Student: How can a small helical binder grip a site where greasy side chains sit among acidic ones? That is the problem posed by this 3'-5' exoribonuclease from Pseudomonas.

The target sequence is: MPFAFLDTEFTSLTAHAKLVSLALVIPEGPEFYVELPQNWALADCTDFVVDIVLPQLEPAQYGMSVPEARDALWQFLSRFDEEIIVCCDAPLWDWEFFSQLAYRHGKWPANVRNAPRKSYDLIPDLAEAIAEEQVPHHALLDARLAAELYLAATRR

The starting minibinder is: MKIKEALEIIKELREIFKDNKSEMEELDFLESIIESKDGKGDDEVDLKAFKYIKRLEAYAKLKKKR

Backbone model:
């Protein structure tokens, strides 16, 4: 069964967080990435997000409305015959954002486990591997990093 | 990172970001998550809190540079 490494960028670490971008990366497999430029406003963003996260976005290439992103996510997930297990660092945020996007017309994707796996359980040295200066703070690049660390841990 | 260490770092970050309303709001939220656990000062913070504290520490260093 494939693991899909989930990462998100969002406007702030608060109860008012709004999703900026979302990625799913399957190790040695396909990737999903979307940006949601109409889902947030500059006033929602912390200075960190404005200075570090937003300049890396490419909304002309990856920007979608929420309904378009939901449809694209469902199309991506439908490619898999096996159960997909979503892996993330922060169920309170990453999984919650994924869940809100993944529910489509009141239905959960049939081949996606409706419970996340913590990336820390799969990558024993994850905390040591996360040097803040090395983290890009881009959902796709951060998800790729997690997938690469997972492969390194399993190949040992 | 132990809860007591995280709270000390948050205290330092509050001084650095005292005039930054959005970062102060994040620090309030982080502290509430850490304190809402029924853990003692020697218990460890979860991975997300650890990563956000490190993120804010790195950002504080960038803001000190000119």
């Amino acid at each position: 069964m494939p693991f899909a490494f989930l990462d998100t960028e969002f406007t702030s670490l608060t109860a008012h967080a709004k999703l900026v971008s979302l990625a799913l990366v399957i190790p040695e497999g396909p990737e999903f990435y979307v940006e949601l430029p109409q889902n947030w406003a500059l006033a929602d963003c912390t200075d960190f997000v404005v200075d570090i996260v937003l300049p890396q976005l490419e909304p002309a290439q990856y920007g979608m409305s929420v309904p378009e992103a939901r449809d694209a996510l469902w199309q991506f997930l439908s490619r898999f015959d096996e159960e997909i297990i979503v892996c993330c660092d922060a169920p309170l945020w990453d999984w919650e954002f994924f869940s809100q996007l993944a529910y489509r017309h009141g239905k959960w994707p049939a081949n996606v486990r409706n419970a996340p796996r913590k990336s820390y359980d799969l990558i024993p040295d994850l905390a040591e591997a996360i040097a803040e200066e090395q983290v890009p703070h881009h959902a796709l690049l951060d998800a790729r990093l997690a997938a690469e660390l997972y492969l390194a841990a399993t190949r040992r | 990172m132990k809860i007591k260490e995280a709270l000390e770092i948050i205290k330092e970050l509050r001084e650095i970001f005292k005039d930054n309303k959005s970062e102060m709001e994040e620090l309030d939220f982080l502290e509430s998550i850490i304190e809402s656990k029924d853990g003692k000062g020697d218990d460890e913070v979860d991975l997300k809190a650890f990563k956000y504290i490190k993120r804010l520490e790195a950002y504080a260093k960038l803001k000190k540079k000119r």

Tutor: It has to cover the nonpolar patches while leaving polar groups with partners or water. Its second and third helices face the site. All structures and mutation effects here are computed, not measured. Each step is compared with the template, the best design so far.

Student: Up, down or flat: what does L30K+R55Y do to predicted binding?

Tutor: Down, by a lot, so the template stays. Binder Leu30 rests on target Leu13, and binder Arg55 on target Phe48 and His137. The variant has no reliable pose. A charge beside leucine could be costly, as could a rigid ring replacing arginine, but this step cannot separate them.

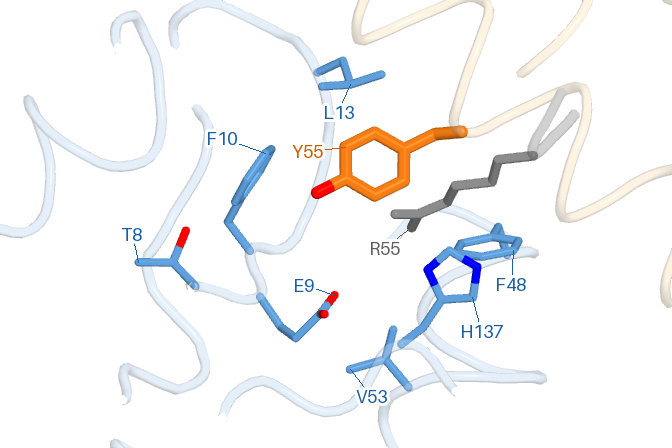
R55Y near target Phe48 and His137, with the old side chain gray, the new one orange and target residues blue. Dashes in these pictures mark polar contacts in a single prediction; the discussion ignores those that don't recur across predictions.

Student: Should I prioritize S22H+K51I?

Tutor: No particular reason; predicted binding is about unchanged, and neither is kept. Binder His22 retains serine's contact with target Thr46, adding Cys45 and a hydrogen bond to the Ala43 backbone. Binder Ile51 still touches target Asp89 and Ile130 but cannot form lysine's salt bridge to Asp89. Gains and losses may cancel.

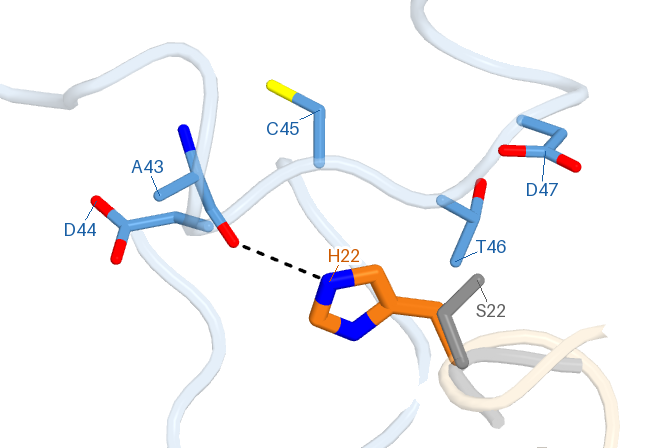
S22H beside target Ala43, Cys45 and Thr46.

Student: Does R55Y alone make a weaker binder?

Tutor: Yes, it is predicted to be weaker, and we drop it. Again the pose is uncertain. Tyrosine may fit poorly where the flexible arginine lies against target Phe48 and His137. The larger fall in the first step suggests that L30K adds harm of its own.

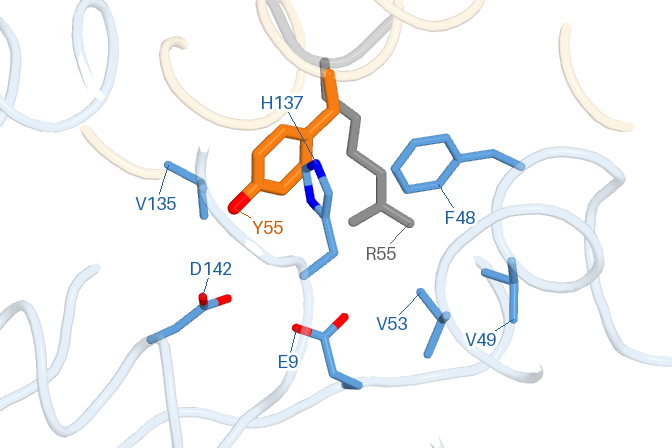
R55Y with target Glu9, Phe48 and His137.

Student: Where does E26K land relative to the template?

Tutor: Below it in the predictions, so it is set aside. Binder Glu26 hydrogen-bonds to the backbone of target Leu13 and lies against Leu13 and Thr46. Lysine yields no dependable pose. It cannot accept a hydrogen bond as a carboxylate does, which may explain the loss.

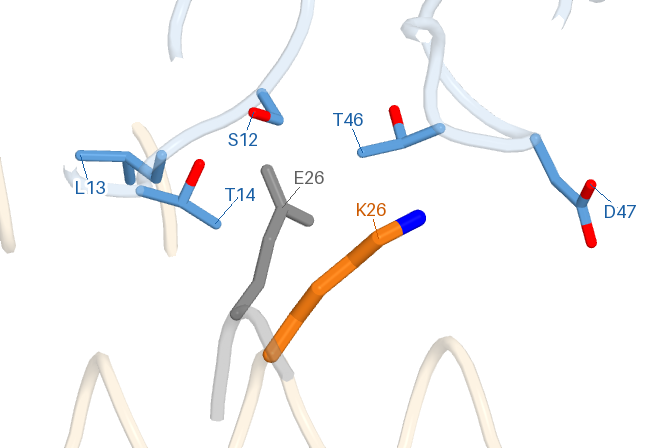
E26K near target Leu13 and Thr46.

Student: Is binding preserved, improved or reduced by E25D+F29V+E57Q?

Tutor: Improved, as modelled, and all three enter the template. Binder Val29 keeps phenylalanine's contacts with target Leu13 and Thr14 but loses Trp93. Position 25 only grazes target Thr14, and 57 has no lasting contact, before or after. Elsewhere, binder Glu23 gains a hydrogen bond to the backbone of target Asp47, while binder Leu47 loses target Leu126. The smaller valine might let the helix settle differently, but no single mutation can be credited.

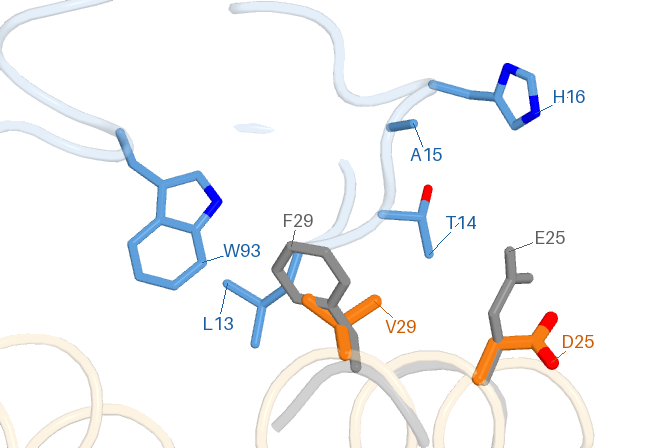
F29V and E25D beside target Leu13, Thr14 and Trp93.

Student: My colleague thinks E26D binds more poorly than the template. Is that so?

Tutor: No, it is predicted to bind far more strongly, and becomes the template. Binder Asp26 keeps the hydrogen bond to the target Leu13 backbone and trades contact with Thr46 for Ser12. Binder Lys48 also gains target Leu92, and binder Tyr59 gains target Ile52. Aspartate offers the same carboxylate on a shorter, less floppy arm, which probably suits this loop better.

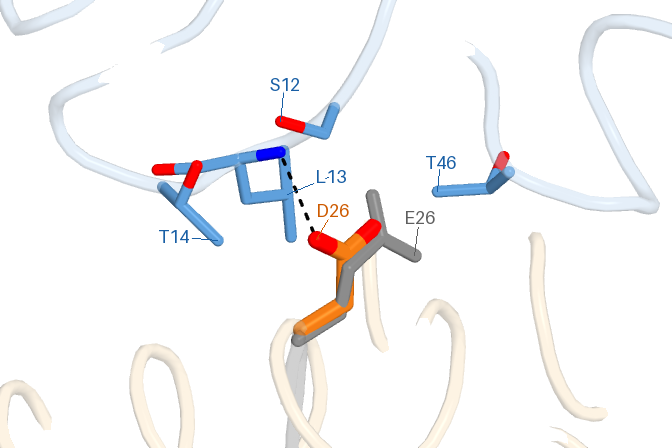
E26D with target Ser12, Leu13 and Thr46.

Student: Up, down or flat for R55I?

Tutor: Flat in the prediction, so arginine stays. In this template, binder Arg55 forms a salt bridge with target Glu9. Isoleucine gives that up but still touches Phe48 and His137. The charge therefore seems dispensable, and tyrosine's trouble is more likely its shape.

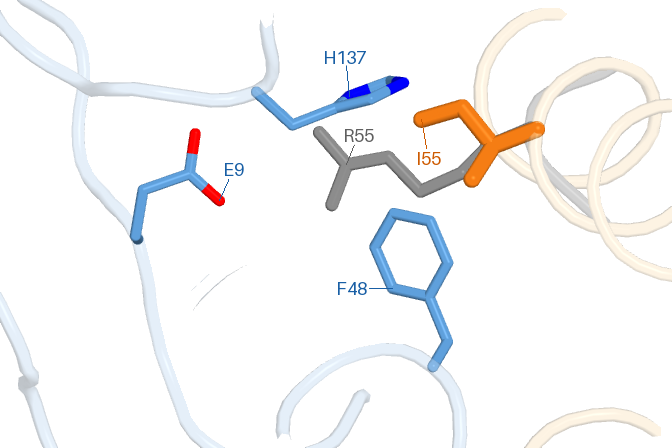
R55I among target Glu9, Phe48 and His137.

Student: Is L47V+Y52M worth prioritizing?

Tutor: Not particularly; expected binding is similar, and the template stands. Binder Val47 touches target Tyr120, as leucine does. Binder Tyr52 contacts target Phe10, Leu13, Ala90 and Trp93, whereas methionine keeps only Leu13. Salt bridges to target Asp7 and Glu9 also disappear. The contacts do not explain why this costs so little.

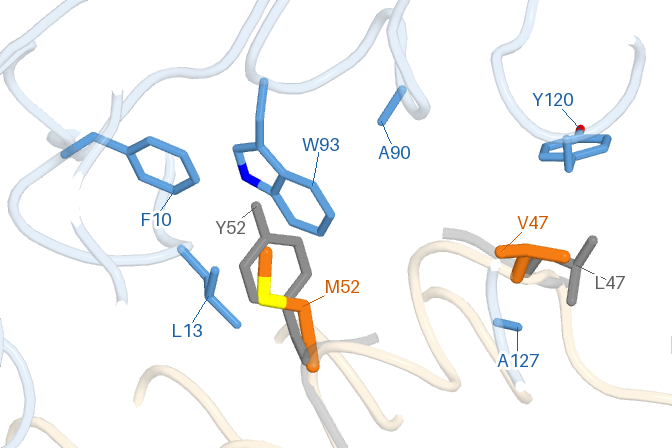
Y52M and L47V with target Phe10, Leu13, Trp93 and Tyr120.

Student: Does E23G weaken the binder?

Tutor: Yes, according to the prediction, so it is rejected. Binder Glu23 lies against target Thr46 and Asp47 and hydrogen-bonds to the backbone of Asp47 and Phe48. Glycine holds none of these contacts and also tends to destabilize helices. Escaping the nearby negative charge of Asp47 apparently does not compensate.

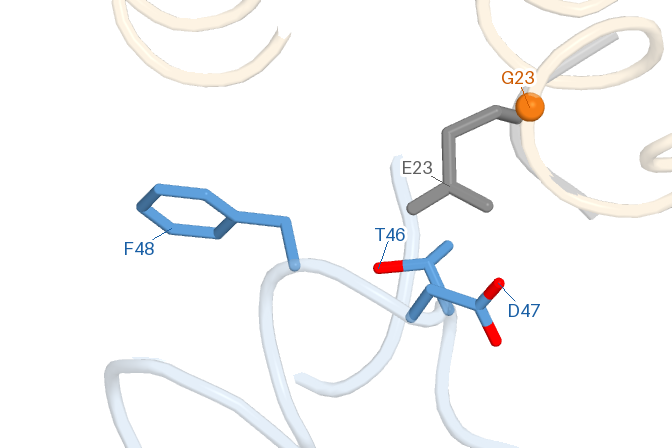
E23G opposite target Thr46, Asp47 and Phe48.

Student: Where does D25E land?

Tutor: On par with the template in computed binding, and Asp25 stays. Either acid only brushes target Thr14. Since this reverses one mutation from the earlier triple, E25D probably contributes little to that gain.

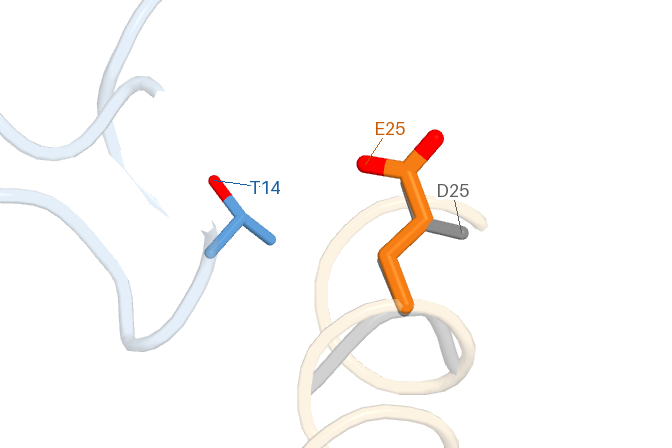
D25E beside target Thr14.

Student: Does E23D preserve, improve or reduce binding?

Tutor: It reduces predicted binding and is not kept. Binder Asp23 loses glutamate's packing and both backbone hydrogen bonds, yet remains near the like charge of target Asp47. A new salt bridge from binder Lys63 to Asp47 does not rescue it. The shortening that helps at position 26 seems to leave this carboxylate out of reach.

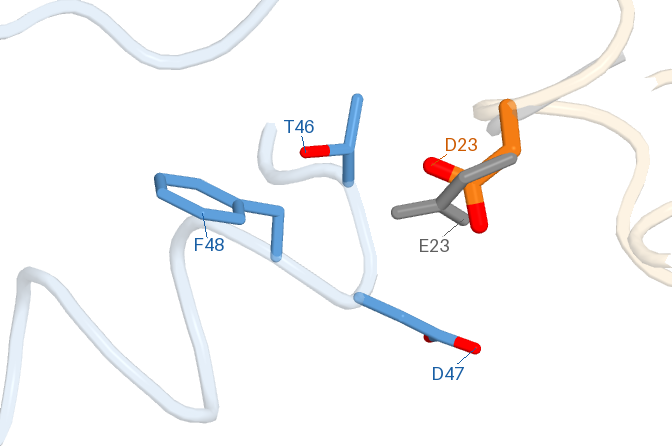
E23D near target Thr46, Asp47 and Phe48.

Student: My colleague expects E23Q to bind more poorly too. What is your opinion?

Tutor: The prediction agrees, so Glu23 stays. Binder Gln23 keeps hydrogen bonds to the backbone of target Asp47 and Phe48, adds one to Thr46 and removes the charge repulsion, though it no longer lies against Asp47. That looks favorable, so the contacts alone do not explain the fall. Perhaps a carboxylate accepts hydrogen bonds from backbone NH groups more strongly than a neutral amide does.

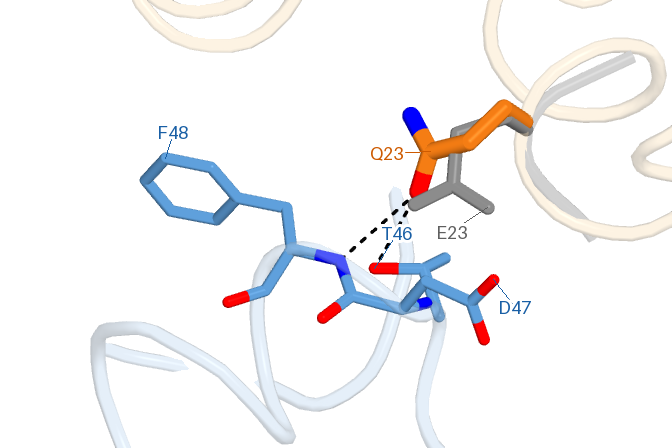
E23Q with target Thr46, Asp47 and Phe48.

Student: Up, down or flat with E23D+L47A?

Tutor: Predicted binding goes down, and neither is carried forward. Binder Asp23 again loses the backbone bonds. Binder Ala47 still touches target Tyr120, but binder Phe50 loses target Ala127, and the salt bridges to target Asp7 and Glu9 vanish. E23D is unfavorable alone, so alanine's share is unclear.

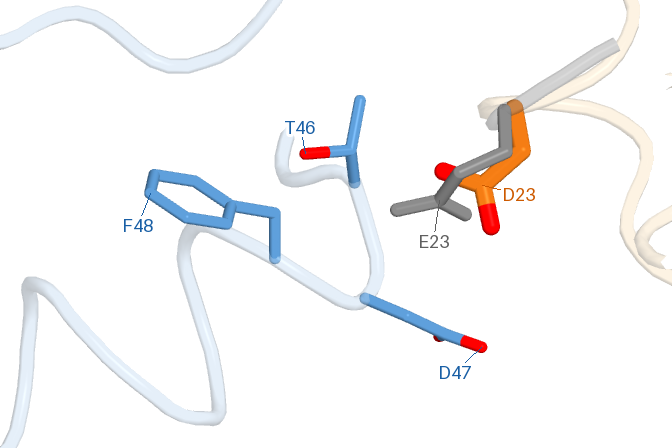
E23D beside target Thr46, Asp47 and Phe48.

Student: Should I put L47F high on my list?

Tutor: Yes; predicted binding rises, and it joins the template. Binder Leu47 touches only target Tyr120, while phenylalanine also reaches Asp89, Leu126, Ala127 and Ile130. Binder Lys51 regains contact with Ile130 too. The broad ring seems to fill a mostly nonpolar patch that smaller side chains leave uncovered.

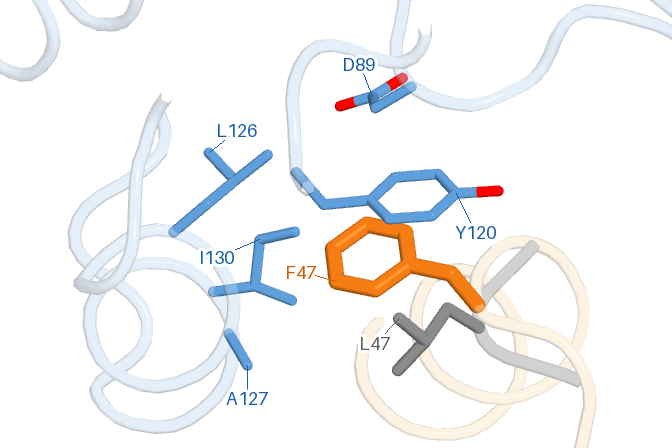
L47F among target Asp89, Tyr120, Leu126, Ala127 and Ile130.

Student: Does V29D+K51S+R55Y give a weaker binder?

Tutor: Yes, far weaker in the prediction, with no trustworthy pose, so we discard it. Aspartate puts a charge where binder Val29 meets target Leu13 and Thr14. Serine is too short and lacks the charge for binder Lys51's salt bridges to target Asp7 and Asp89. Tyr55 is already unfavorable on its own, and any of the three could contribute.

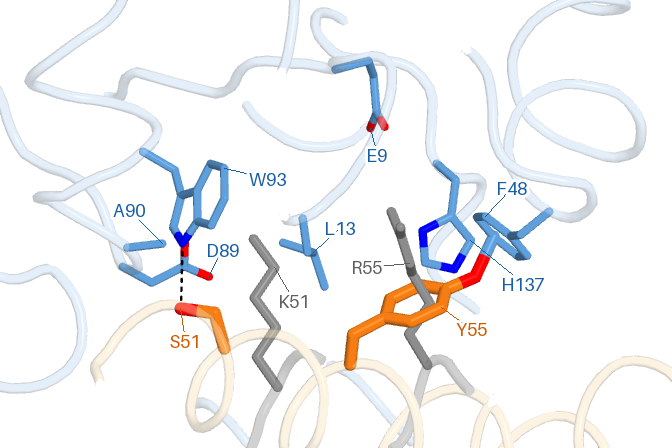
R55Y and K51S near target Phe48, Asp89 and His137.

Student: Where does F47W+K48M+K51W land?

Tutor: Far below the template in predicted binding, so none is kept. Binder Trp47 retains most of phenylalanine's contacts but loses target Ile130. Binder Met48 touches target Ala90, Leu92 and Trp93, just as lysine does. Binder Trp51 loses both salt bridges and only skims target Val135. Contacts from the second helix to target Ser12 and Thr46 also go. Two bulky rings may displace the binder, though the mutations are not tested separately.

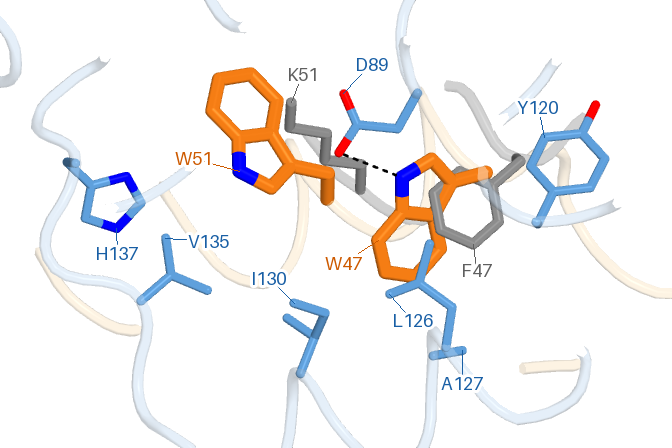
F47W and K51W with target Asp89, Tyr120, Ile130 and Val135.

Student: Is binding preserved, improved or reduced after K48Q+Y52F?

Tutor: Improved in the prediction, and both are adopted. Binder Gln48 keeps target Ala90 and Leu92, exchanges Trp93 for Pro91 and hydrogen-bonds to the Leu92 backbone. Binder Phe52 keeps tyrosine's contacts with target Phe10, Leu13 and Trp93 and adds Ala90. Binder Ile33 gains target Leu92, while binder Phe47 loses target Asp89. The new hydrogen bond could help, as could removing a hydroxyl from nonpolar surroundings, but the credit cannot be divided.

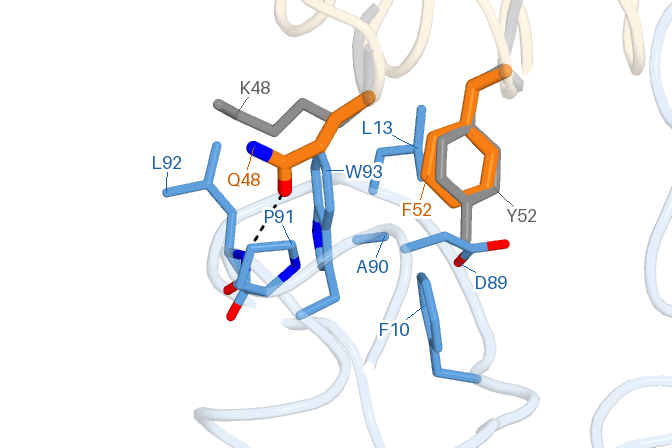
K48Q and Y52F among target Phe10, Leu13, Ala90, Pro91, Leu92 and Trp93.

Student: Which design is best overall?

Tutor: That one, carrying E25D+E26D+F29V+L47F+K48Q+Y52F+E57Q. It is predicted to bind far better than the start, with a confidently modelled interface.

Its sequence is: MKIKEALEIIKELREIFKDNKSEMDDLDVLESIIESKDGKGDDEVDFQAFKFIKRLQAYAKLKKKR

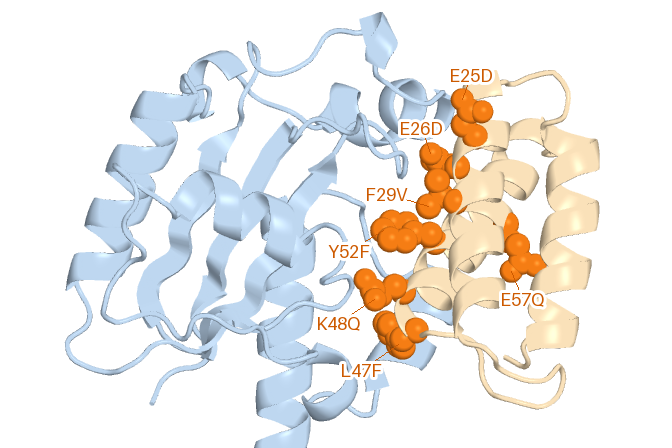
The final complex, with the target pale blue, the binder pale orange and side chains that differ from the start as orange spheres.

Student: So what does this target want from a binder?

Tutor: The predictions favor carboxylates of the right length against its loop backbones: binder Glu23 for target Asp47 and Phe48, and the shorter Asp26 for target Leu13. They also favor phenylalanine at binder position 47, covering target Tyr120, Leu126, Ala127 and Ile130.

With less certainty, since they change in groups, they favor Val29 against target Leu13, Gln48 at the target Leu92 backbone and Phe52 between target Phe10 and Trp93. Binder Lys51 pairs with target Asp7 and Asp89, although isoleucine is tolerated there alongside S22H. Position 55 accepts arginine or isoleucine against target Phe48 and His137, and position 25 takes either acid.

The predictions disfavor glycine, aspartate or glutamine at binder position 23, lysine at 26 and tyrosine at 55. Combinations that put a charge at 29 or 30, or tryptophans at both 47 and 51, also fare badly.